Q: A lone arginine stands among the mostly nonpolar strand residues of this site, on an antibiotic biosynthesis monooxygenase from Burkholderiales.

The target is: MPNASASDPAAPVFRVDKFVVPAEALPEVIAQIKRVHTILEKVPGCLRRRVLSQTGGAGEFNVINYIEWASADAIAAAVQLVQQQFEHEGFDPAAFMKQLGVRADMGFYSEV

The starting binder, a nanobody numbered sequentially along its chain, is: EVQLVESGGGLVQAGGSLRLSCVASGISLDKNFTAWYRQPPGNERDWVATILMSVPTYADSVKGRFTVSRDNAKNTLYLQMNSLEPEDTATYYCWDDTYFIWGQGTLVTVSS

Backbone model:
């Protein structure tokens, strides 16, 4: 009944980033998320990628980055690849979000 | 203020060991994607080790010699480095992807 193992490295892992994006920054933020998705589509174990825009509800987050991973191991390789590309381009994601007034709530989830 | 502060670097002979620490303040490292990178003199910064959801991963060059771990009570990321080689000489940096921040680095020099 209870699972003695706290995590299963073969279990899917979900990355969900929730953003509060000012209206004038929406195209630029969405375009940047999609650029990262282009990198990730080449990564083994990156199962699904979605960029979501809020179409209703009272929640404050108006943009969602959603990524499904086959396992936690796949994420580590992908993050390395994205970091290397950011450094190559001179892209600073923290400065980008600050300059555009973006707030973020980023996390990893497992299906229950 | 959010900070990552590395320590534990120094001069060590080949075959020796060091343990690096990265103490976080202003954020919790629990469940975050956190990583060690290193920059050898005159070279680009290279990934060393990552811990995510308690799952460690390693660059091939350090696998079996280095161990990454995290003490959530102390909000500290560790890198245990064994069987050190002169090629491990570098400034070692701690990184956290939630806030896209780097520590200031700690120098490790491995003499032959």

What evidence is there for the effect of each swap?

A: Every structure and outcome here is computed, not measured. Each mutant is compared with the parent sequence, meaning the best binder design so far.

Q: Where does p.Phe100His fall: stronger binder, weaker binder, or no change?

A: No real change is predicted, so phenylalanine stays. In CDR3, it lies against target Pro93, Met97 and Met106. Histidine loses Met97, while binder Leu52 and Thr98 gain contacts that may compensate.

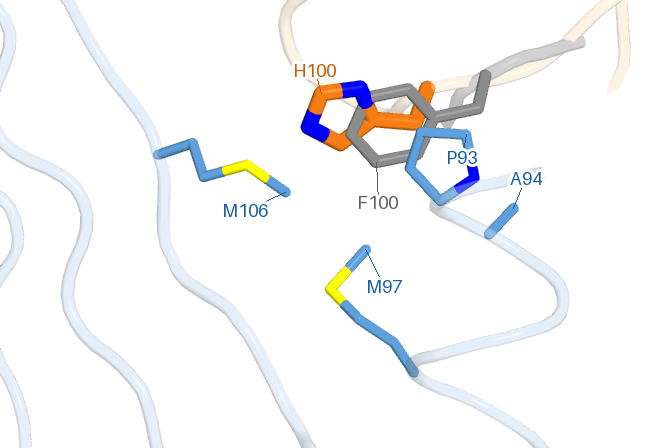
The p.Phe100His swap, old side chain gray and new orange, with target Pro93, Met97 and Met106 in blue. In every panel, a dashed line is a polar contact in that particular model; the text follows the consensus of the predictions, so the two can differ.

Q: What is the expected outcome of p.Phe100Leu?

A: Probably improved binding, and this becomes the parent sequence. Leucine keeps target Pro93, Met97 and Met106, so this nonpolar patch seems not to need a ring. Elsewhere, binder Asp97 gains a backbone hydrogen bond to target Arg15 and Leu52 reaches target Ala72, though Trp95 leaves target Val79.

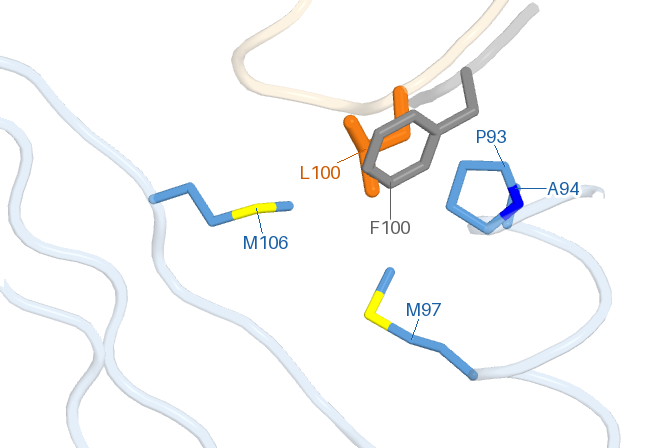
The p.Phe100Leu swap beside target Pro93, Met97 and Met106.

Q: Is the p.Phe33Gly mutant a stronger binder?

A: No, it is predicted to be far weaker. Phe33 in CDR1 covers target Ile75, Val79 and Phe108. With glycine, no reliable binding arrangement emerges, perhaps because that hydrophobic surface is left uncovered.

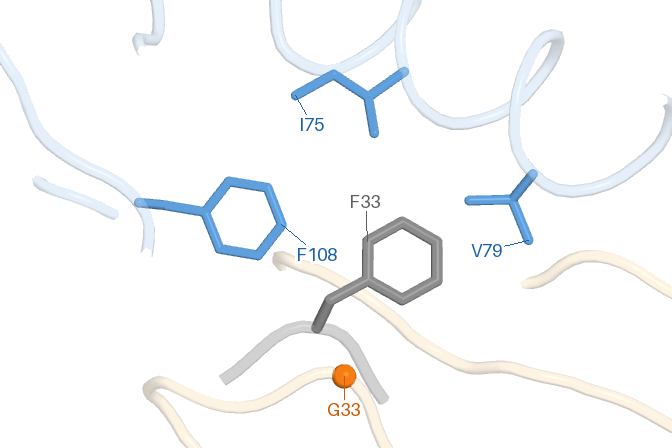
The p.Phe33Gly swap beside target Ile75, Val79 and Phe108.

Q: Is the binder improved by p.Met53Lys with p.Asp97Trp?

A: It appears not; modelled binding worsens. In CDR2, position 53 trades packing against target Val13 for a hydrogen bond to target Ser110. In CDR3, tryptophan meets target Val79 and Val82 and keeps the backbone bond to Arg15, but loses aspartate's salt bridge to that arginine. Either swap could be responsible.

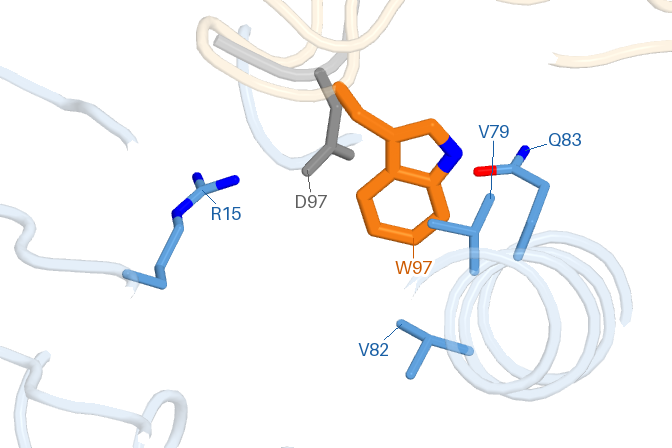
The p.Asp97Trp swap beside target Arg15, Val79 and Val82.

Q: Summarise the consequence of p.Phe33Ile.

A: Reduced predicted binding. Isoleucine touches the same target residues as phenylalanine, but binder Asp97 loses its backbone bond to target Arg15. Branching close to the backbone may alter how the binder sits.

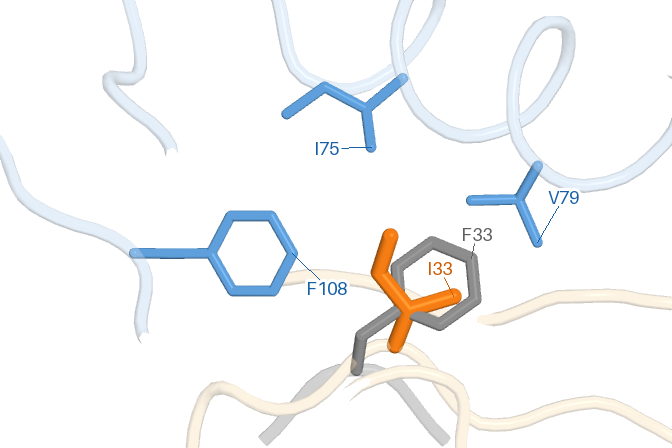
The p.Phe33Ile swap beside target Ile75, Val79 and Phe108.

Q: Would I regret ordering p.Leu52Tyr?

A: Probably; computed binding gets worse. Leu52 in CDR2 rests against target Ala72 and Phe108. Tyrosine keeps Phe108 but exchanges Ala72 for Val13, and the binder shifts, suggesting that the ring is too bulky for the original fit.

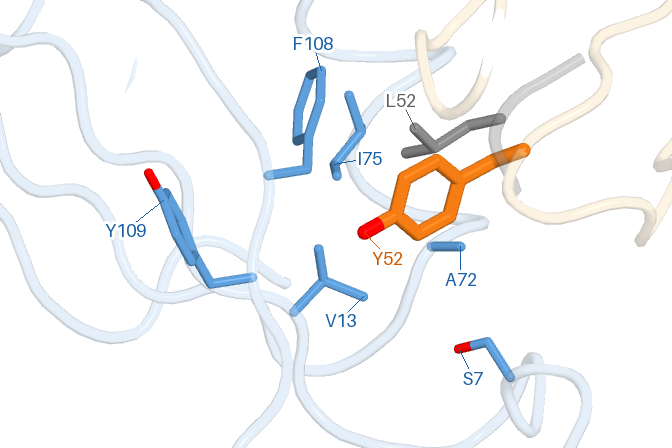
The p.Leu52Tyr swap beside target Val13, Ala72 and Phe108.

Q: Sort p.Thr50Arg: stronger, weaker, or no change?

A: Much weaker, by prediction. Thr50 in CDR2 sits against Ala76 on a target helix, whereas the mutant finds no convincing placement. There is probably little room for a long, charged side chain.

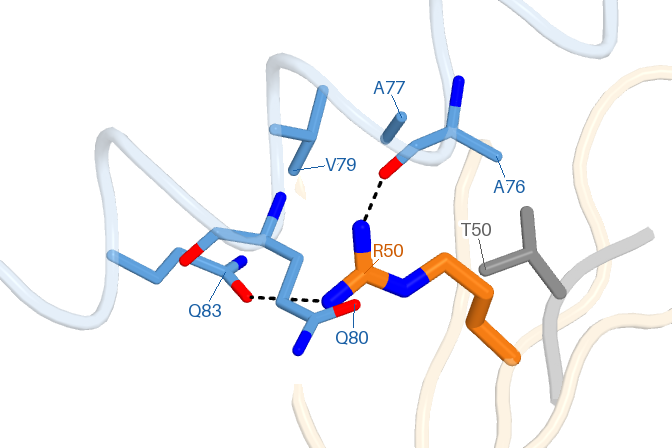
The p.Thr50Arg swap beside target Ala76, Val79 and Gln80.

Q: What should I expect from p.Asp97Val?

A: Diminished binding is expected. Valine keeps the backbone bond to target Arg15 and touches Val79, but cannot form the salt bridge. Binder Thr98 gains a backbone bond to that arginine, while Phe33 and Leu52 lose some packing. As with the tryptophan mutant, the missing negative charge is a plausible cause.

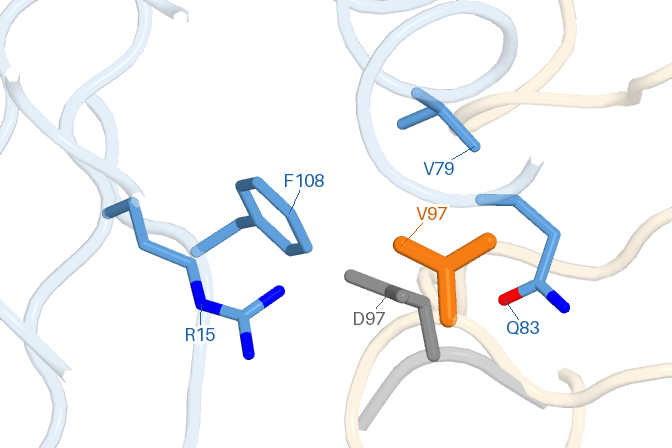
The p.Asp97Val swap beside target Arg15 and Val79.

Q: Does p.Trp95Tyr make a stronger binder?

A: No, it is predicted to bind about as well, so tryptophan stays. Both rings lean on target Gln83 from CDR3. Tyrosine adds a hydrogen bond to it, which may merely replace one to water.

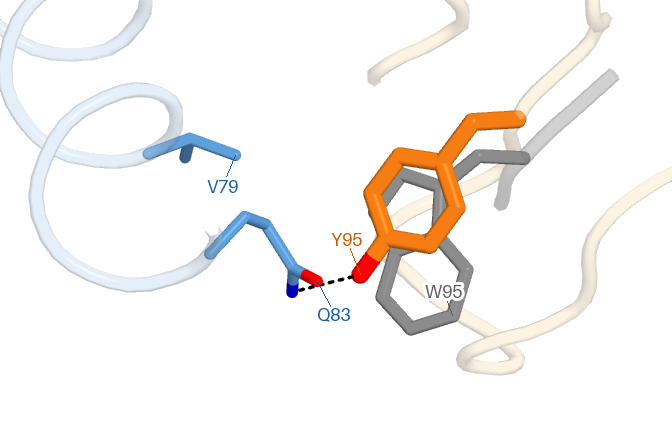
The p.Trp95Tyr swap beside target Val79 and Gln83.

Q: Do p.Met53Asn and p.Trp95Ser together improve the binder?

A: Apparently not; predicted binding falls. Asparagine gives up target Val13 and only grazes Ala6, while serine loses target Gln83 and finds no lasting partner. Binder Thr98 and Tyr99 gain contacts, but Asp97 loses its salt bridge and Leu100 leaves target Met106. The effects of the two swaps cannot be separated.

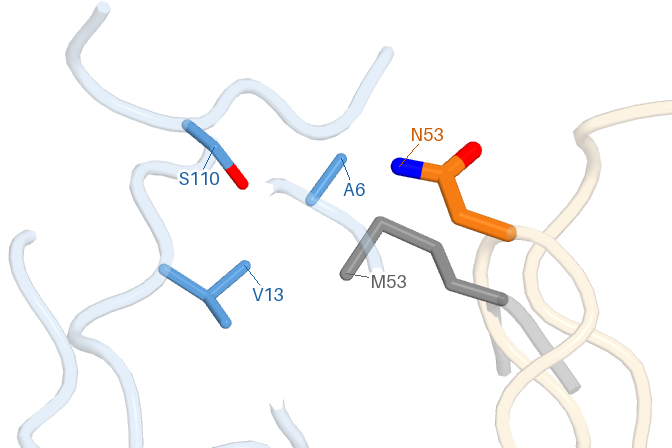
The p.Met53Asn swap beside target Ala6, Val13 and Ser110.

Q: How would you sum up p.Thr98Leu?

A: Enhanced predicted binding, and the swap joins the parent sequence. Threonine at this CDR3 position touches only target Met106. Leucine extends along the strand to Gly107 and Phe108 too, probably burying more nonpolar surface.

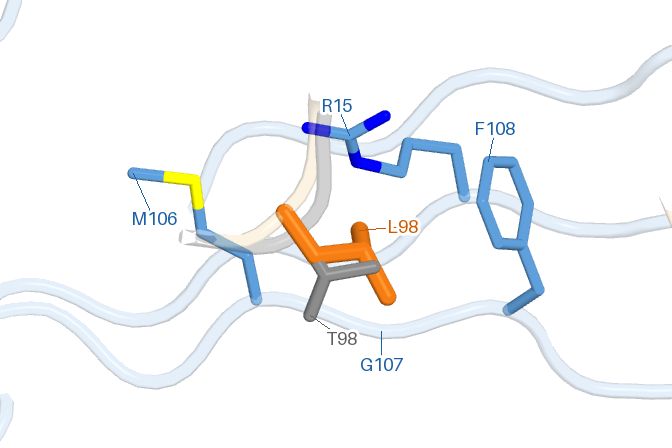
The p.Thr98Leu swap beside target Met106, Gly107 and Phe108.

Q: Is p.Phe33His an order I'd regret?

A: Probably; modelled binding weakens. Phe33 now contacts target Ile75, Ala76, Val79 and Phe108, and histidine keeps only Val79 and Phe108. Its polar ring may suit these greasy neighbours poorly.

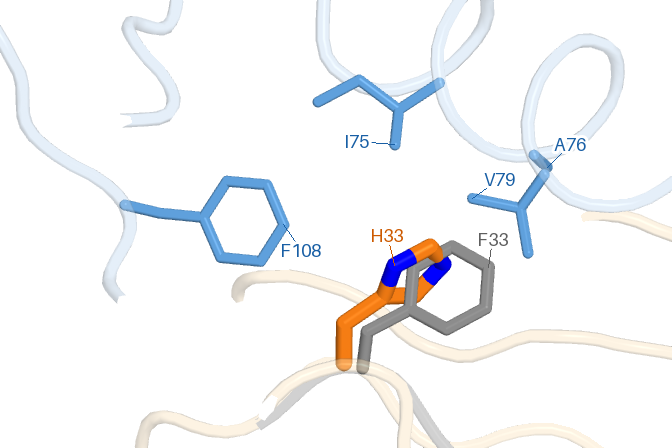
The p.Phe33His swap beside target Ile75, Ala76, Val79 and Phe108.

Q: Which bin takes p.Phe33Leu: stronger, weaker, or no change?

A: Stronger, as modelled, and it is carried forward. Leucine also keeps only target Val79 and Phe108, so contacts alone don't explain the gain. It may fit better because it is less polar than histidine, smaller than phenylalanine and branched farther out than isoleucine.

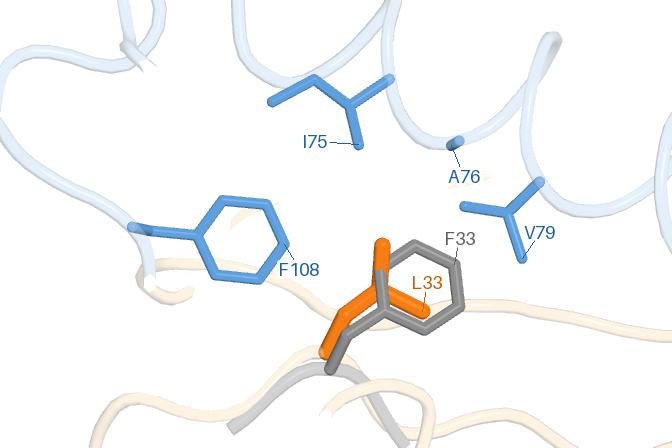
The p.Phe33Leu swap beside target Ile75, Ala76, Val79 and Phe108.

Q: What outcome is expected for p.Thr50Lys?

A: Greatly diminished binding is predicted. Threonine's contact with target Ala76 gives way to a complex with no dependable arrangement. As with arginine, length or buried charge may be the obstacle.

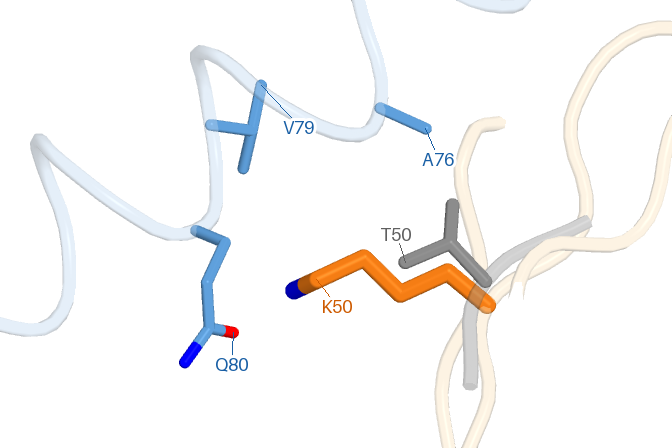
The p.Thr50Lys swap beside target Ala76, Val79 and Gln80.

Q: Is the mutant with p.Leu52Ile and p.Ser54Glu stronger?

A: Yes, it is predicted to be, and both CDR2 swaps are kept. Isoleucine meets target Ala72, Ile75 and Phe108, as leucine does in the parent sequence, and neither residue at 54 has a consistent target partner. Binder Leu33 picks up target Ile75, suggesting subtle repacking, but neither swap can take sole credit.

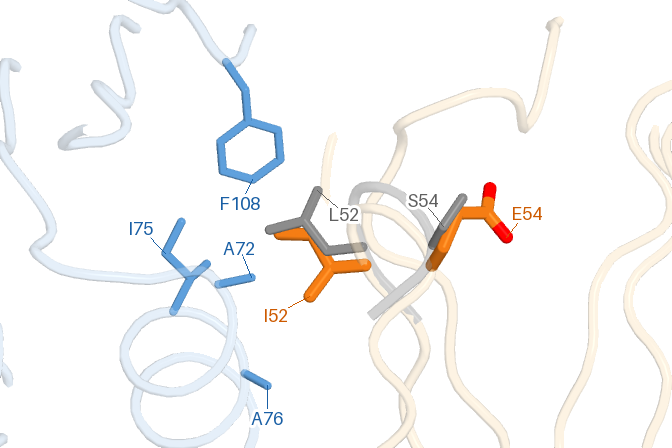
The p.Leu52Ile and p.Ser54Glu swaps with target Ala72, Ile75 and Phe108.

Q: Is the binder improved by p.Thr50Tyr?

A: It appears not; computed binding worsens sharply. Tyrosine keeps target Ala76 and adds Val79, and binder Leu100 reaches target Ala94. However, binder Leu33 loses target Ile75, and framework Glu44 and Arg45 lose contacts with target Glu87. Since tyrosine is uncharged, bulk seems the common problem at position 50.

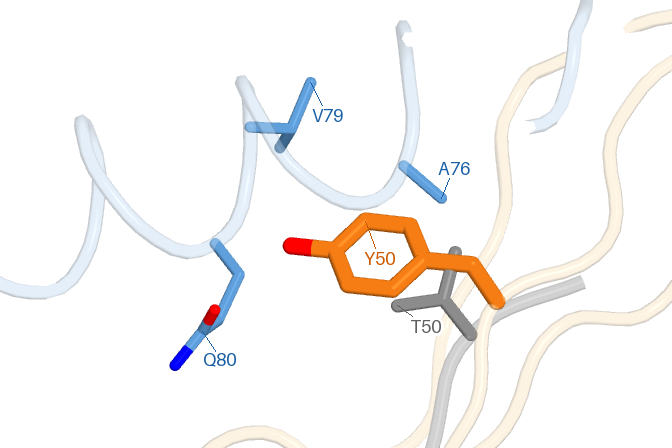
The p.Thr50Tyr swap beside target Ala76, Val79 and Gln80.

Q: Summarise what p.Asn32Ser does.

A: It enhances predicted binding and is kept. Neither side chain at this CDR1 position engages the target steadily, and binder Leu33 loses target Ile75, so the contacts leave the gain unexplained.

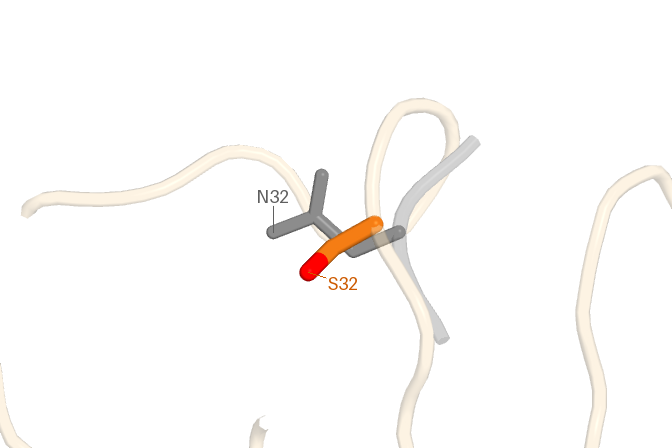
The p.Asn32Ser swap, with no target residue near enough to draw.

Q: Which design is best overall?

A: The one carrying p.Asn32Ser, p.Phe33Leu, p.Leu52Ile, p.Ser54Glu, p.Thr98Leu and p.Phe100Leu. It is predicted to bind far better than the start, with a confidently modelled interface.

Its sequence is: EVQLVESGGGLVQAGGSLRLSCVASGISLDKSLTAWYRQPPGNERDWVATIIMEVPTYADSVKGRFTVSRDNAKNTLYLQMNSLEPEDTATYYCWDDLYLIWGQGTLVTVSS

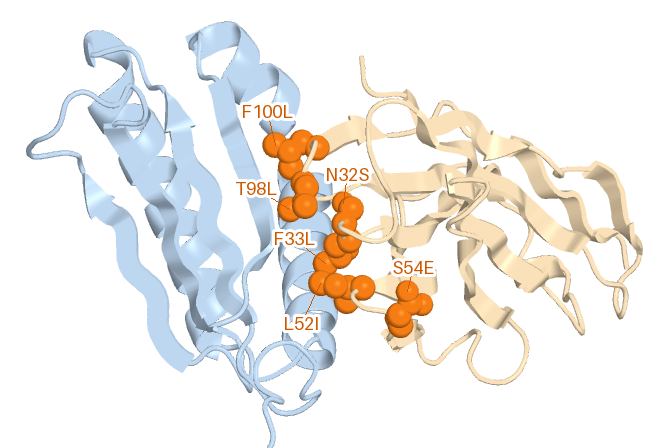
The whole final complex, target pale blue and binder pale orange, with side chains that differ from the start as orange spheres.

Q: What does this target want from a binder?

A: The predictions favor medium-sized aliphatic side chains around target Phe108. Binder Leu33 links it with target Val79, Ile52 with target Ala72 and Ile75, and Leu98 with target Met106 and Gly107. Binder Leu100 extends that cover to target Pro93.

They also favor an acidic Asp97 opposite target Arg15 and a small Thr50 against target Ala76. Either tryptophan or tyrosine serves at 95, beside target Gln83. Binder Met53 covers target Val13, though no mutant isolates its value. The framework contributes too, with Tyr37, Trp47 and Trp102 against target Gln80 or Gln83, and Glu44 and Arg45 at target Glu87.

Above all, the predictions argue against large side chains at binder position 50 and glycine at 33. They also disfavor histidine or isoleucine at 33, tyrosine at 52, and trading the charge at 97 for nonpolar packing.